# An antibody Fv against an AraC family transcriptional regulator

The target is a bacterial transcriptional regulator of the AraC family, and the sequence used here may represent one domain of it.

Target sequence: MDKTIKTELGNIQKVKVEKMYFLYTEVANDPESQQAAWPQFEASFPSLTGRKMFGLDYDDRKAYRVCSLVLDQDEGETYGLDQFEFEGGDYMRLRLNFEPPKLYEMIGPAYGLLIGQYEDSIDWSLPFIEQYKAHNILDIMVPVKGEE

The site centres on a helical stretch of mixed hydrophobic and polar character, bordered by strands and loops that carry acidic and aromatic side chains. The binder is an antibody Fv, made of heavy chain (HC) and light chain (LC) variable domains.

Starting design: VH: EVKLHQSGAELVNPGASVKISCKAPGYNSTLALTEWVKQRPGHGLEWIGEIIRPRGRKNYNEKFKDKATFTADTSSNTAYMQLSSLTSDDSAVYYCAKSYIIYWGQGTTVTVSS VL: DIELTQSPSSMYASLGERVTITCKASQDIYGFLNWFQQKPGKSPKTLIYHANILADGVPSRFSGSGSGQDYSLIISSLEFEDMGIYYCLQNFIFPFTFGGGTKLELK

Folding the sequences together gives this model.
């Protein structure tokens, strides 16, 4: 377990993101397309209860995926959505803890802090991850090159 | 230690364009984030904008969005800023900077007129 | 836009003196504050980033402190090579903005 680095925005920790299976919709990665995608994606589900929500930002394809983990209670239902397997990787995670709408205003600064600090270590072949843990907790994760 | 290298001084006519380059040294250094800053003698410093991940996102200070255009070449680890429709107010030293303005280039002097 | 107010705008100090330069932001900037030095005819050199982290190759007599809206650069014992202009910069939200500078001159 890598050590935690404290910042005024929150704690930074190196984490291993494991393989995950997602239901998703893909949109352009501009802010307007991303903002519009979330309500439409959420409306695909009969309930959001227990769903784990992720945003995956793929710079190399200029694409953003709004994602939900496949759950056992889905029983194979896709709700008209696409499915993919995310392989995971090594990430630097900054955990934001702010009340909305401030929480969302901090996403930019959070990426700035992580990119500025780890710029030479970033693995640009992997997506940046937004993991929505709770209404006030958002994990911002930047992929880093693995160690040997 | 990161050192950014900028293209040389430019003497240009009003109305022309100029393109300034900024290169990160070494094969292990990735130019993923480049900031651009203007300094006029006696007028302090102004942030022009940034380009993040060479193929992707650009953020401009509204004051400069019709003046500056950012591009980048990932294969050569080089970022560019083009200044258009030059006037005497554009005469300044222009800096690139890396990592949200931690590492600075040496500056490029642009002189407009005559 | 976030305004940064540096104090003092200029000062004289003696060798060996402790020097403090302040930067006040118009709103909370969460430690997103860099300090840099610029000598006449030279490019800027970052001393401190993220409020209190000493940049590589910068002498340990330099330090930074503060949080929220109030930040300070400290030179524990002034040396001759420390003459120049000192600037703060916020890189929290766009547009990034600079303080007006503090000119430090030797008595």
């Amino acid at each position: 377990m890598d050590k935690t680095i404290k910042t005024e925005l929150g704690n930074i920790q190196k984490v291993k993101v494991e393989k995950m299976y997602f239901l998703y919709t893909e949109v352009a990665n501009d802010p307007e397309s991303q903002q519009a995608a979330w309500p439409q994606f959420e409306a695909s589900f009969p309930s959001l209860t227990g769903r784990k929500m992720f945003g995956l930002d793929y710079d190399d394809r200029k694409a953003y995926r709004v994602c939900s983990l496949v759950l056992d209670q889905d029983e194979g239902e896709t709700y008209g959505l696409d499915q993919f397997e995310f392989e995971g990787g090594d990430y630097m995670r900054l955990r934001l803890n702010f009340e909305p709408p401030k929480l969302y205003e901090m996403i930019g600064p959070a990426y700035g802090l992580l990119i500025g600090q780890y710029e030479d270590s970033i693995d640009w072949s992997l997506p940046f991850i937004e993991q929505y843990k709770a209404h006030n907790i958002l994990d911002i994760m930047v992929p880093v090159k693995g160690e040997e | 230690e990161v050192k950014l290298h900028q293209s040389g001084a430019e003497l240009v006519n009003p109305g022309a364009s100029v393109k300034i380059s900024c290169k990160a040294p070494g094969y292990n250094s990735t130019l993923a984030l480049t900031e651009w800053v203007k300094q006029r003698p006696g007028h302090g410093l102004e942030w022009i904008g940034e380009i993040i991940r060479p193929r992707g996102r650009k953020n401009y200070n509204e004051k400069f969005k019709d003046k500056a255009t950012f591009t980048a070449d990932t294969s050569s680890n080089t970022a560019y800023m083009q200044l258009s429709s030059l006037t005497s107010d554009d005469s300044a030293v222009y800096y690139c900077a890396k990592s949200y303005i931690i590492y600075w280039g040496q500056g490029t002097t642009v002189t407009v007129s005559s | 836009d976030i305004e940064l107010t540096q104090s003092p705008s200029s000062m004289y100090a003696s060798l060996g003196e402790r020097v403090t330069i302040t930067c006040k932001a118009s709103q909370d900037i969460y430690g997103f504050l860099n300090w840099f030095q610029q000598k006449p005819g030279k490019s800027p050199k970052t001393l401190i980033y993220h409020a209190n982290i000493l940049a590589d190759g910068v002498p340990s007599r330099f330090s930074g402190s503060g949080s929220g809206q109030d930040y300070s650069l400290i030179i524990s014992s002034l040396e001759f090579e420390d003459m120049g202009i000192y600037y703060c910069l916020q890189n929290f939200i766009f547009p990034f903005t600079f303080g007006g500078g503090t000119k430090l001159e030797l008595k």

All structures and binding outcomes here are computed predictions, not measurements. Numbering runs sequentially along each chain, without an antibody scheme. Binder residues carry HC or LC, and all others belong to the target.

At the start, the heavy chain makes mostly polar contacts, with the target's Asp57, Asp59, Glu119 and Asp120. The light chain lays aromatic rings against Leu9, Met106, Pro109 and Leu113. Each round mutates the best design so far and is judged against it.

## Round 1: HC Leu33→His + LC His50→Gln

These mutations leave predicted binding about where it was, and neither is kept. HC His33 retains the backbone hydrogen bond to target Glu119, which needs no particular side chain, and LC Gln50 rests against Leu113 as the histidine did. HC His33 and HC Tyr100 gain contact with Ile115, while HC Lys98 loses its packing against Glu119. The gains and losses may offset each other.

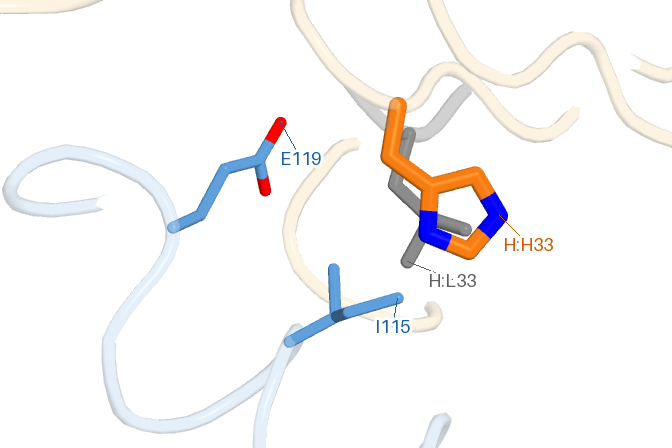
HC Leu33→His beside target Ile115 and Glu119, with the old side chain gray, the new one orange and target residues blue. Throughout, dashed lines are the polar contacts of just the one model drawn; some don't hold up in repeat predictions, and the text doesn't count them.

## Round 2: HC Ser99→Tyr + LC Phe92→Met

Consider HC Ser99→Tyr + LC Phe92→Met: the pair badly hurts predicted binding and is dropped. HC Ser99 originally fits against target Gly116 and hydrogen bonds to Glu119, while LC Phe92 covers Met106 and Pro109. The variant cannot be placed reliably on the target, so its contacts are unknown. Tyrosine may be too bulky so close to the helix, but its effect cannot be separated from the methionine's.

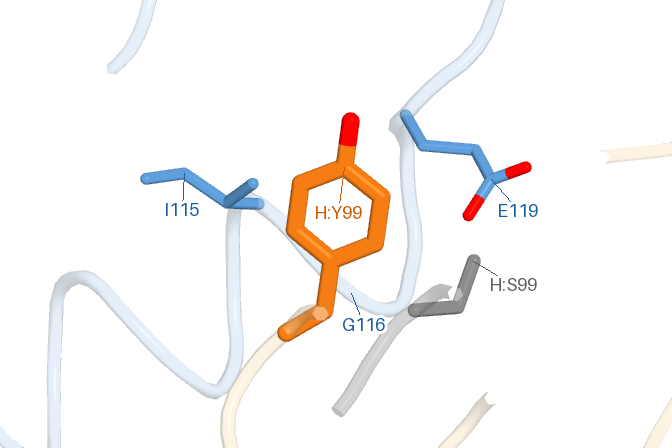
HC Ser99→Tyr with target Ile115, Gly116 and Glu119.

## Round 3: HC Lys98→Met

HC Lys98→Met greatly weakens modelled binding and is discarded. The lysine lies along target Glu119 and forms salt bridges with it and Asp120. Methionine offers a similarly long, flexible chain without the charge. No dependable complex emerges, but the result suggests that this acidic pair needs a positive partner.

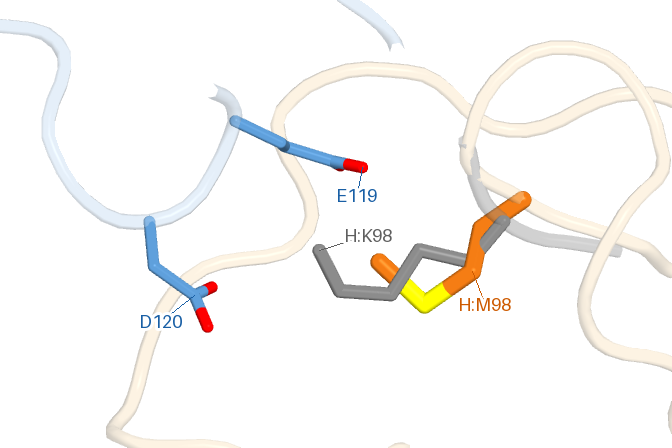
HC Lys98→Met with target Glu119 and Asp120.

## Round 4: HC Arg53→Lys + LC Phe92→Leu

The expected effect of this pair is weaker binding, so the starting design stands. HC Arg53 forms salt bridges with target Asp57 and Asp59 and leans on Trp124 and Phe128. Lysine keeps the charge but finds no lasting contact. LC Leu92 still meets Pro109 but gives up Met106. Both mutations look conservative, yet both shed contacts, and either could account for the decline.

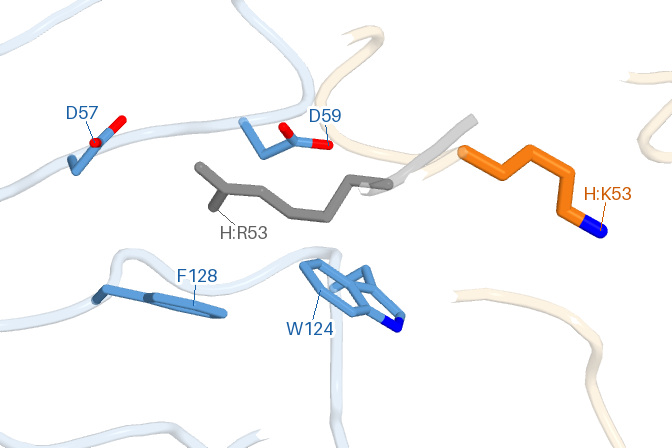
HC Arg53→Lys with target Asp57, Asp59, Trp124 and Phe128.

## Round 5: HC Ser29→Asn

With HC Ser29→Asn in place, the binder is predicted to bind about as well as before. The serine only grazes target Asp120, and the asparagine holds no consistent contact. Little seems to be at stake in this exchange of small polar groups, and it is not retained.

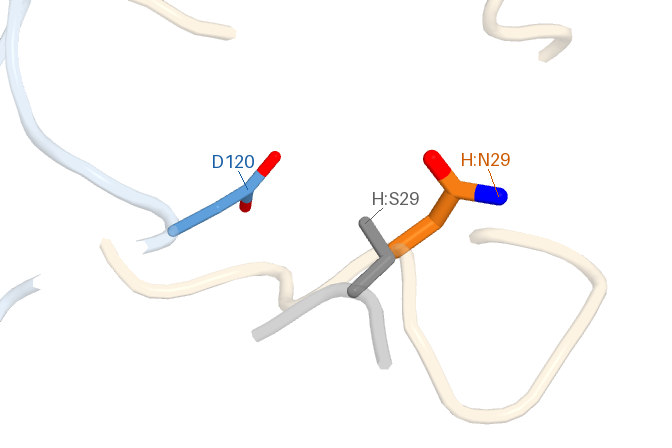
HC Ser29→Asn with target Asp120.

## Round 6: LC Phe92→Val

For LC Phe92→Val, the direction of predicted binding is steeply downward, and the mutation is rejected. Where phenylalanine covered target Met106 and Pro109, valine merely brushes Thr7 and Leu113 in a shifted complex. LC Phe32 also loses Pro109, and HC Ser99 loses its packing on Gly116. Because this mutation stands alone, it suggests that the large ring helps seat both chains in a way that a short, branched side chain cannot.

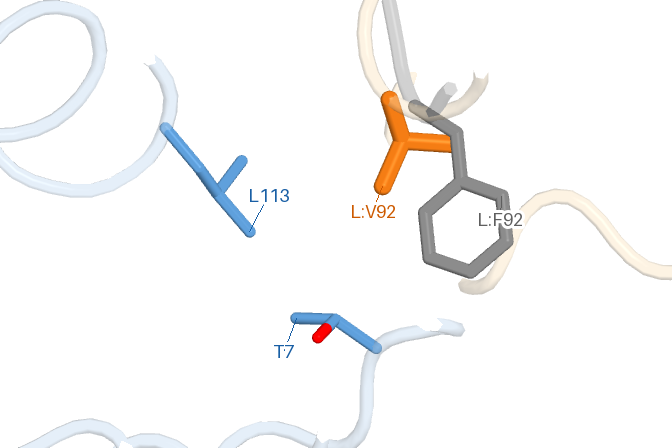
LC Phe92→Val with target Thr7 and Leu113, the old binder superimposed on the new pose.

## Round 7: LC Tyr30→Asn

Take LC Tyr30→Asn next: it hurts computed binding and is set aside. The tyrosine lies against target Leu9 and Met106, whereas asparagine makes only glancing contact with these and Glu8. The binder shifts, and HC Lys98 no longer packs against Glu119. A small amide is probably a poor substitute for a broad ring on this nonpolar surface.

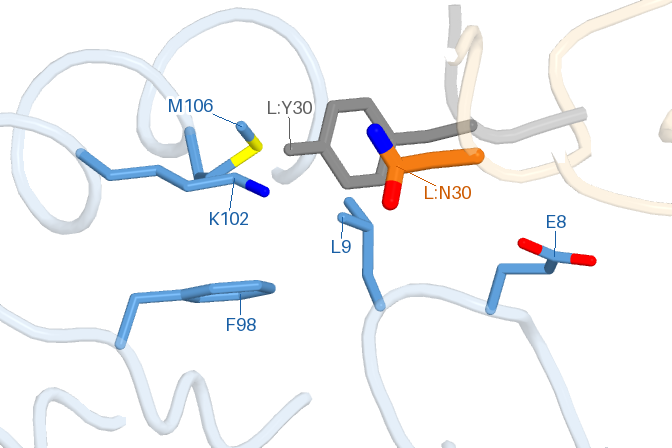
LC Tyr30→Asn with target Glu8, Leu9, Phe98, Lys102 and Met106.

## Round 8: HC Lys98→Tyr + HC Ser99→Lys

Together these mutations weaken predicted binding severely, and neither is kept. They replace the side chains that form salt bridges and a hydrogen bond with the target's Glu119 and Asp120 patch, and the variant has no trustworthy docked arrangement. A lysine one position along evidently does not rescue this combination, perhaps because charge pairing depends on where the side chain points.

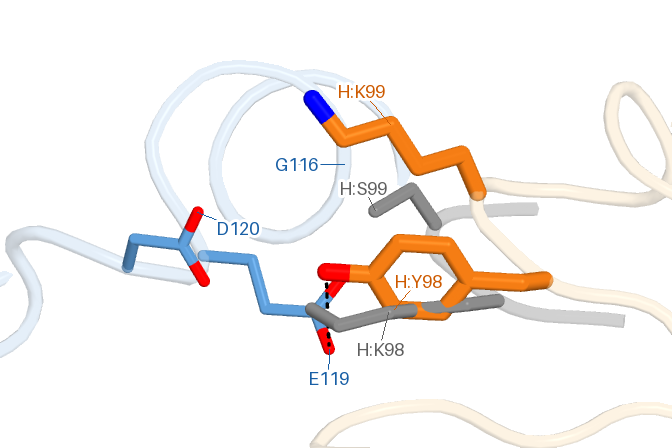
HC Lys98→Tyr + HC Ser99→Lys with target Gly116, Glu119 and Asp120.

## Round 9: HC Arg57→Tyr + LC Phe92→Asp

The modelled effect of this pair is that binding gets weaker, and it is dropped. The binder moves, and HC Tyr57 meets target Ile107, Gly108 and Tyr111, where the arginine had only skimmed Asn29. HC Ile52 gains contact with Gly112, and HC Pro54 with Ile115 and Phe128.

LC Asp92, however, trades the ring's packing for a hydrogen bond to the backbone of Glu8, bringing like charges together. LC Tyr30 loses Leu9 and Met106, and HC Ser99 loses Gly116. The new packing apparently does not repay these costs.

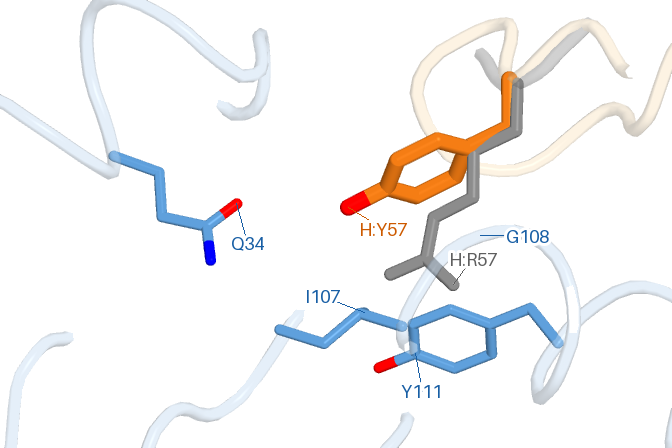
HC Arg57→Tyr with target Gln34, Ile107, Gly108 and Tyr111, the old binder superimposed on the new pose.

## Round 10: HC Ser29→Tyr + HC Arg53→Pro

With this pair in place, the binder is expected to bind far worse, so neither mutation stays. Neither new residue engages the target steadily. The salt bridges and aromatic packing of HC Arg53 disappear, although LC Tyr30 gains a hydrogen bond to target Lys102. Proline may distort its loop, or the tyrosine may be hard to accommodate; the contacts do not settle which matters.

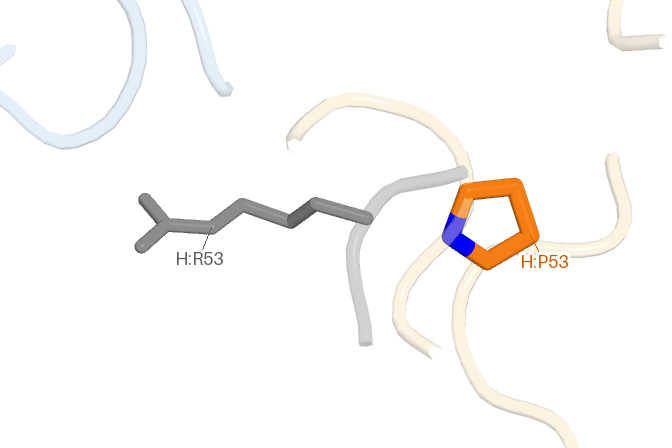
HC Arg53→Pro, with the old binder superimposed on the new pose and no target residue near enough to draw.

## Round 11: LC Tyr30→Ala + LC Gly31→Ser

Predicted binding moves sharply downward with this pair, leaving the starting design as the best so far. Alanine removes the ring that covered target Leu9 and Met106. Serine may restrict the backbone through which LC Gly31 hydrogen bonds to Glu8. The variant's placement is too uncertain to read, though a cost from losing the ring would agree with round 7.

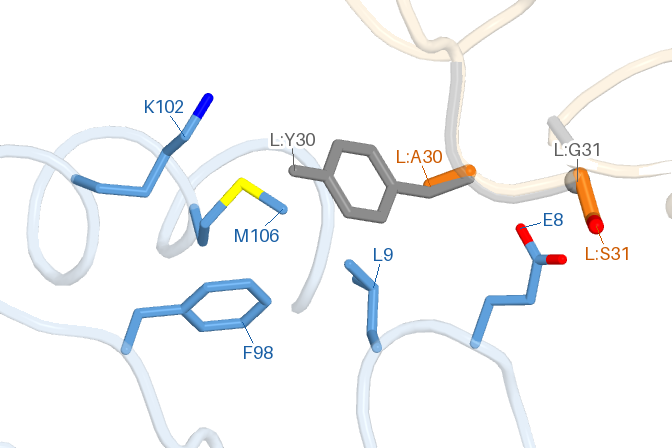
LC Tyr30→Ala + LC Gly31→Ser with target Glu8, Leu9, Phe98, Lys102 and Met106, the variant superimposed on the earlier design's pose.

## Round 12: HC Asn28→Asp + HC Tyr100→Arg

Now consider HC Asn28→Asp + HC Tyr100→Arg: the pair helps predicted binding, and both are carried forward. The local contacts do not explain why. HC Asp28 loses the asparagine's faint contact with target Asp120, and HC Arg100 only grazes Gly112, against which the tyrosine had packed. Elsewhere, HC Ser99 loses its packing on Gly116, while HC Arg57 gains a salt bridge to Asp59. That bridge may contribute, but neither mutation can be credited alone.

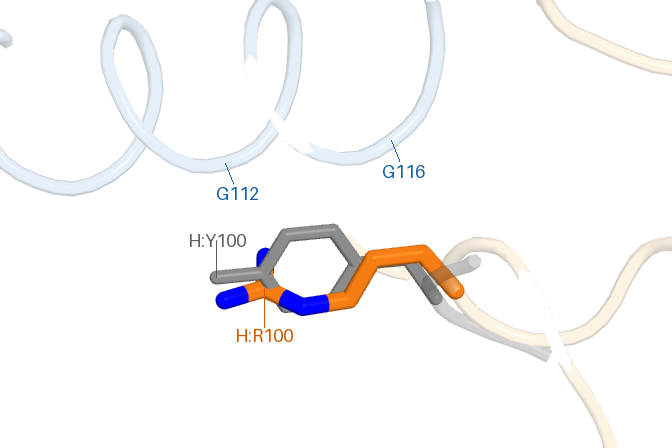
HC Tyr100→Arg with target Gly112 and Gly116.

## Round 13: LC Ile53→Asn

LC Ile53→Asn improves computed binding and joins the best design so far. The isoleucine had no stable contact, whereas asparagine settles against target Ile5 and Lys6 and hydrogen bonds to the Lys6 backbone. An amide can pair with a loop's exposed main chain as a hydrocarbon cannot, which plausibly explains the gain. Farther away, HC Ser29 gains a hydrogen bond to Asp120, and HC Ser99 packs against Gly116 and bonds to its backbone, while LC Tyr30 loses Leu9.

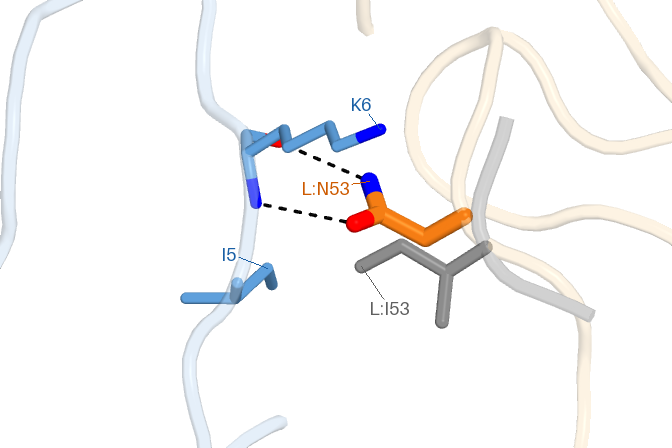
LC Ile53→Asn with target Ile5 and Lys6.

## Round 14: HC Ser29→Arg + LC Tyr30→Asp

The predicted effect of this pair is much weaker binding, and it is discarded. The binder adopts a different orientation. HC Arg29 lies against target Trp124, giving up the serine's hydrogen bond to Asp120. LC Asp30 scarcely reaches Lys6, whereas the tyrosine had covered Phe98 and Met106. A carboxylate probably suits that hydrophobic patch poorly, although the arginine may share the blame.

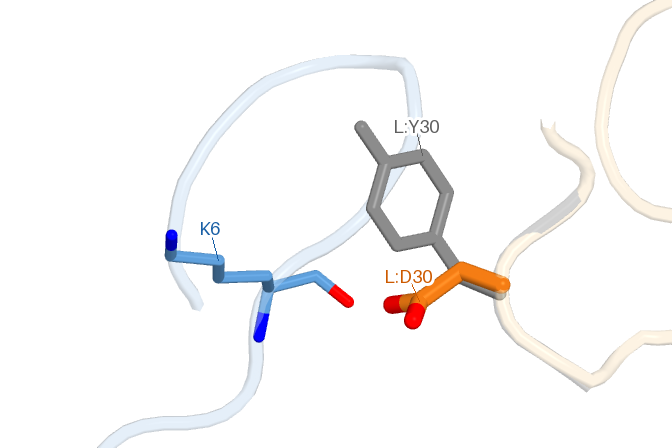
LC Tyr30→Asp with target Lys6, the old binder superimposed on the new pose.

## Round 15: HC Arg53→Ala + HC Arg100→Gln

With these mutations in place, the binder is predicted to bind better, and both are kept. HC Arg100 by now rests against target Gly112. Glutamine keeps that contact, hydrogen bonds to the Gly112 backbone and also meets Gly116. Glycines leave the helix backbone accessible, which may favor an amide.

HC Arg53 has only marginal contact with Asp59 and Trp124 at this stage, so alanine, which has no steady contact, probably sacrifices little. HC Arg55 gains packing against Trp124 and Phe128, perhaps using the vacated room. The HC Ser29 hydrogen bond to Asp120 and the packing of LC Asn52 on Lys6 are lost. The share of each mutation remains unresolved.

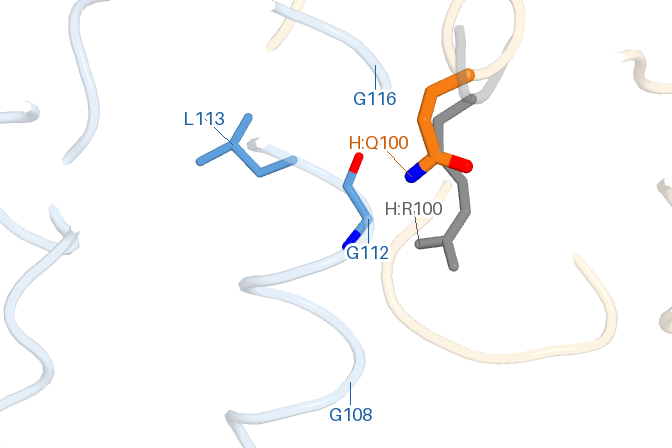
HC Arg100→Gln with target Gly108, Gly112, Leu113 and Gly116.

## The final design

The best design overall comes from round 15 and is predicted to bind far better than the start, with a confidently modelled interface. Relative to the start, it carries HC Asn28→Asp + HC Arg53→Ala + HC Tyr100→Gln + LC Ile53→Asn.

Final design: VH: EVKLHQSGAELVNPGASVKISCKAPGYDSTLALTEWVKQRPGHGLEWIGEIIAPRGRKNYNEKFKDKATFTADTSSNTAYMQLSSLTSDDSAVYYCAKSQIIYWGQGTTVTVSS VL: DIELTQSPSSMYASLGERVTITCKASQDIYGFLNWFQQKPGKSPKTLIYHANNLADGVPSRFSGSGSGQDYSLIISSLEFEDMGIYYCLQNFIFPFTFGGGTKLELK

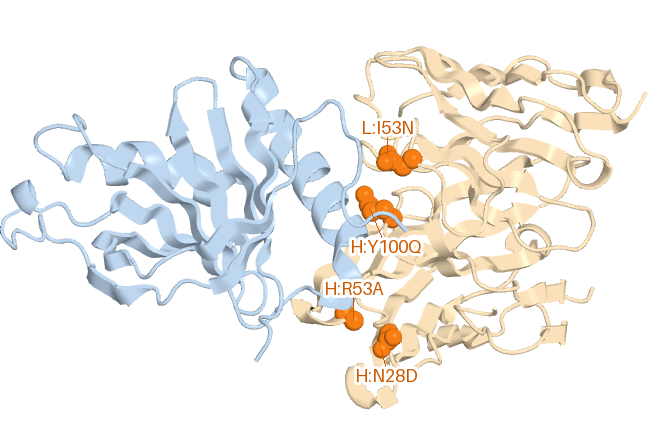
The whole final complex, with the target pale blue, the binder pale orange and side chains that differ from the start as orange spheres.

## What this target wants from a binder

The predictions favor well-placed positive charge opposite the target's acids: HC Lys98 at Glu119 and Asp120 and, in the final model, HC Arg55 at Asp57 and HC Arg57 at Asp59. The backbones of HC Thr30, HC Ala32 and HC Leu33 add hydrogen bonds to the Glu119 and Asp120 patch. HC Arg53 is dispensable in the final setting, although earlier pairs that replaced it fare worse.

On the hydrophobic surface around target Met106 and Pro109, the predictions favor aromatic rings at LC Tyr30 and LC Phe92, with LC Phe32 alongside. Where target backbone is accessible, they favor neutral hydrogen-bonding groups: the small HC Ser99 at Gly116, HC Gln100 at Gly112 and LC Asn53 at Lys6. Of these polar choices, only LC Asn53 is tested in isolation.

The predictions argue against removing the charge of HC Lys98 or exchanging the rings of LC Tyr30 and LC Phe92 for smaller side chains. On the less direct evidence of paired mutations, they also disfavor acids at those ring positions and bulk in place of HC Ser99.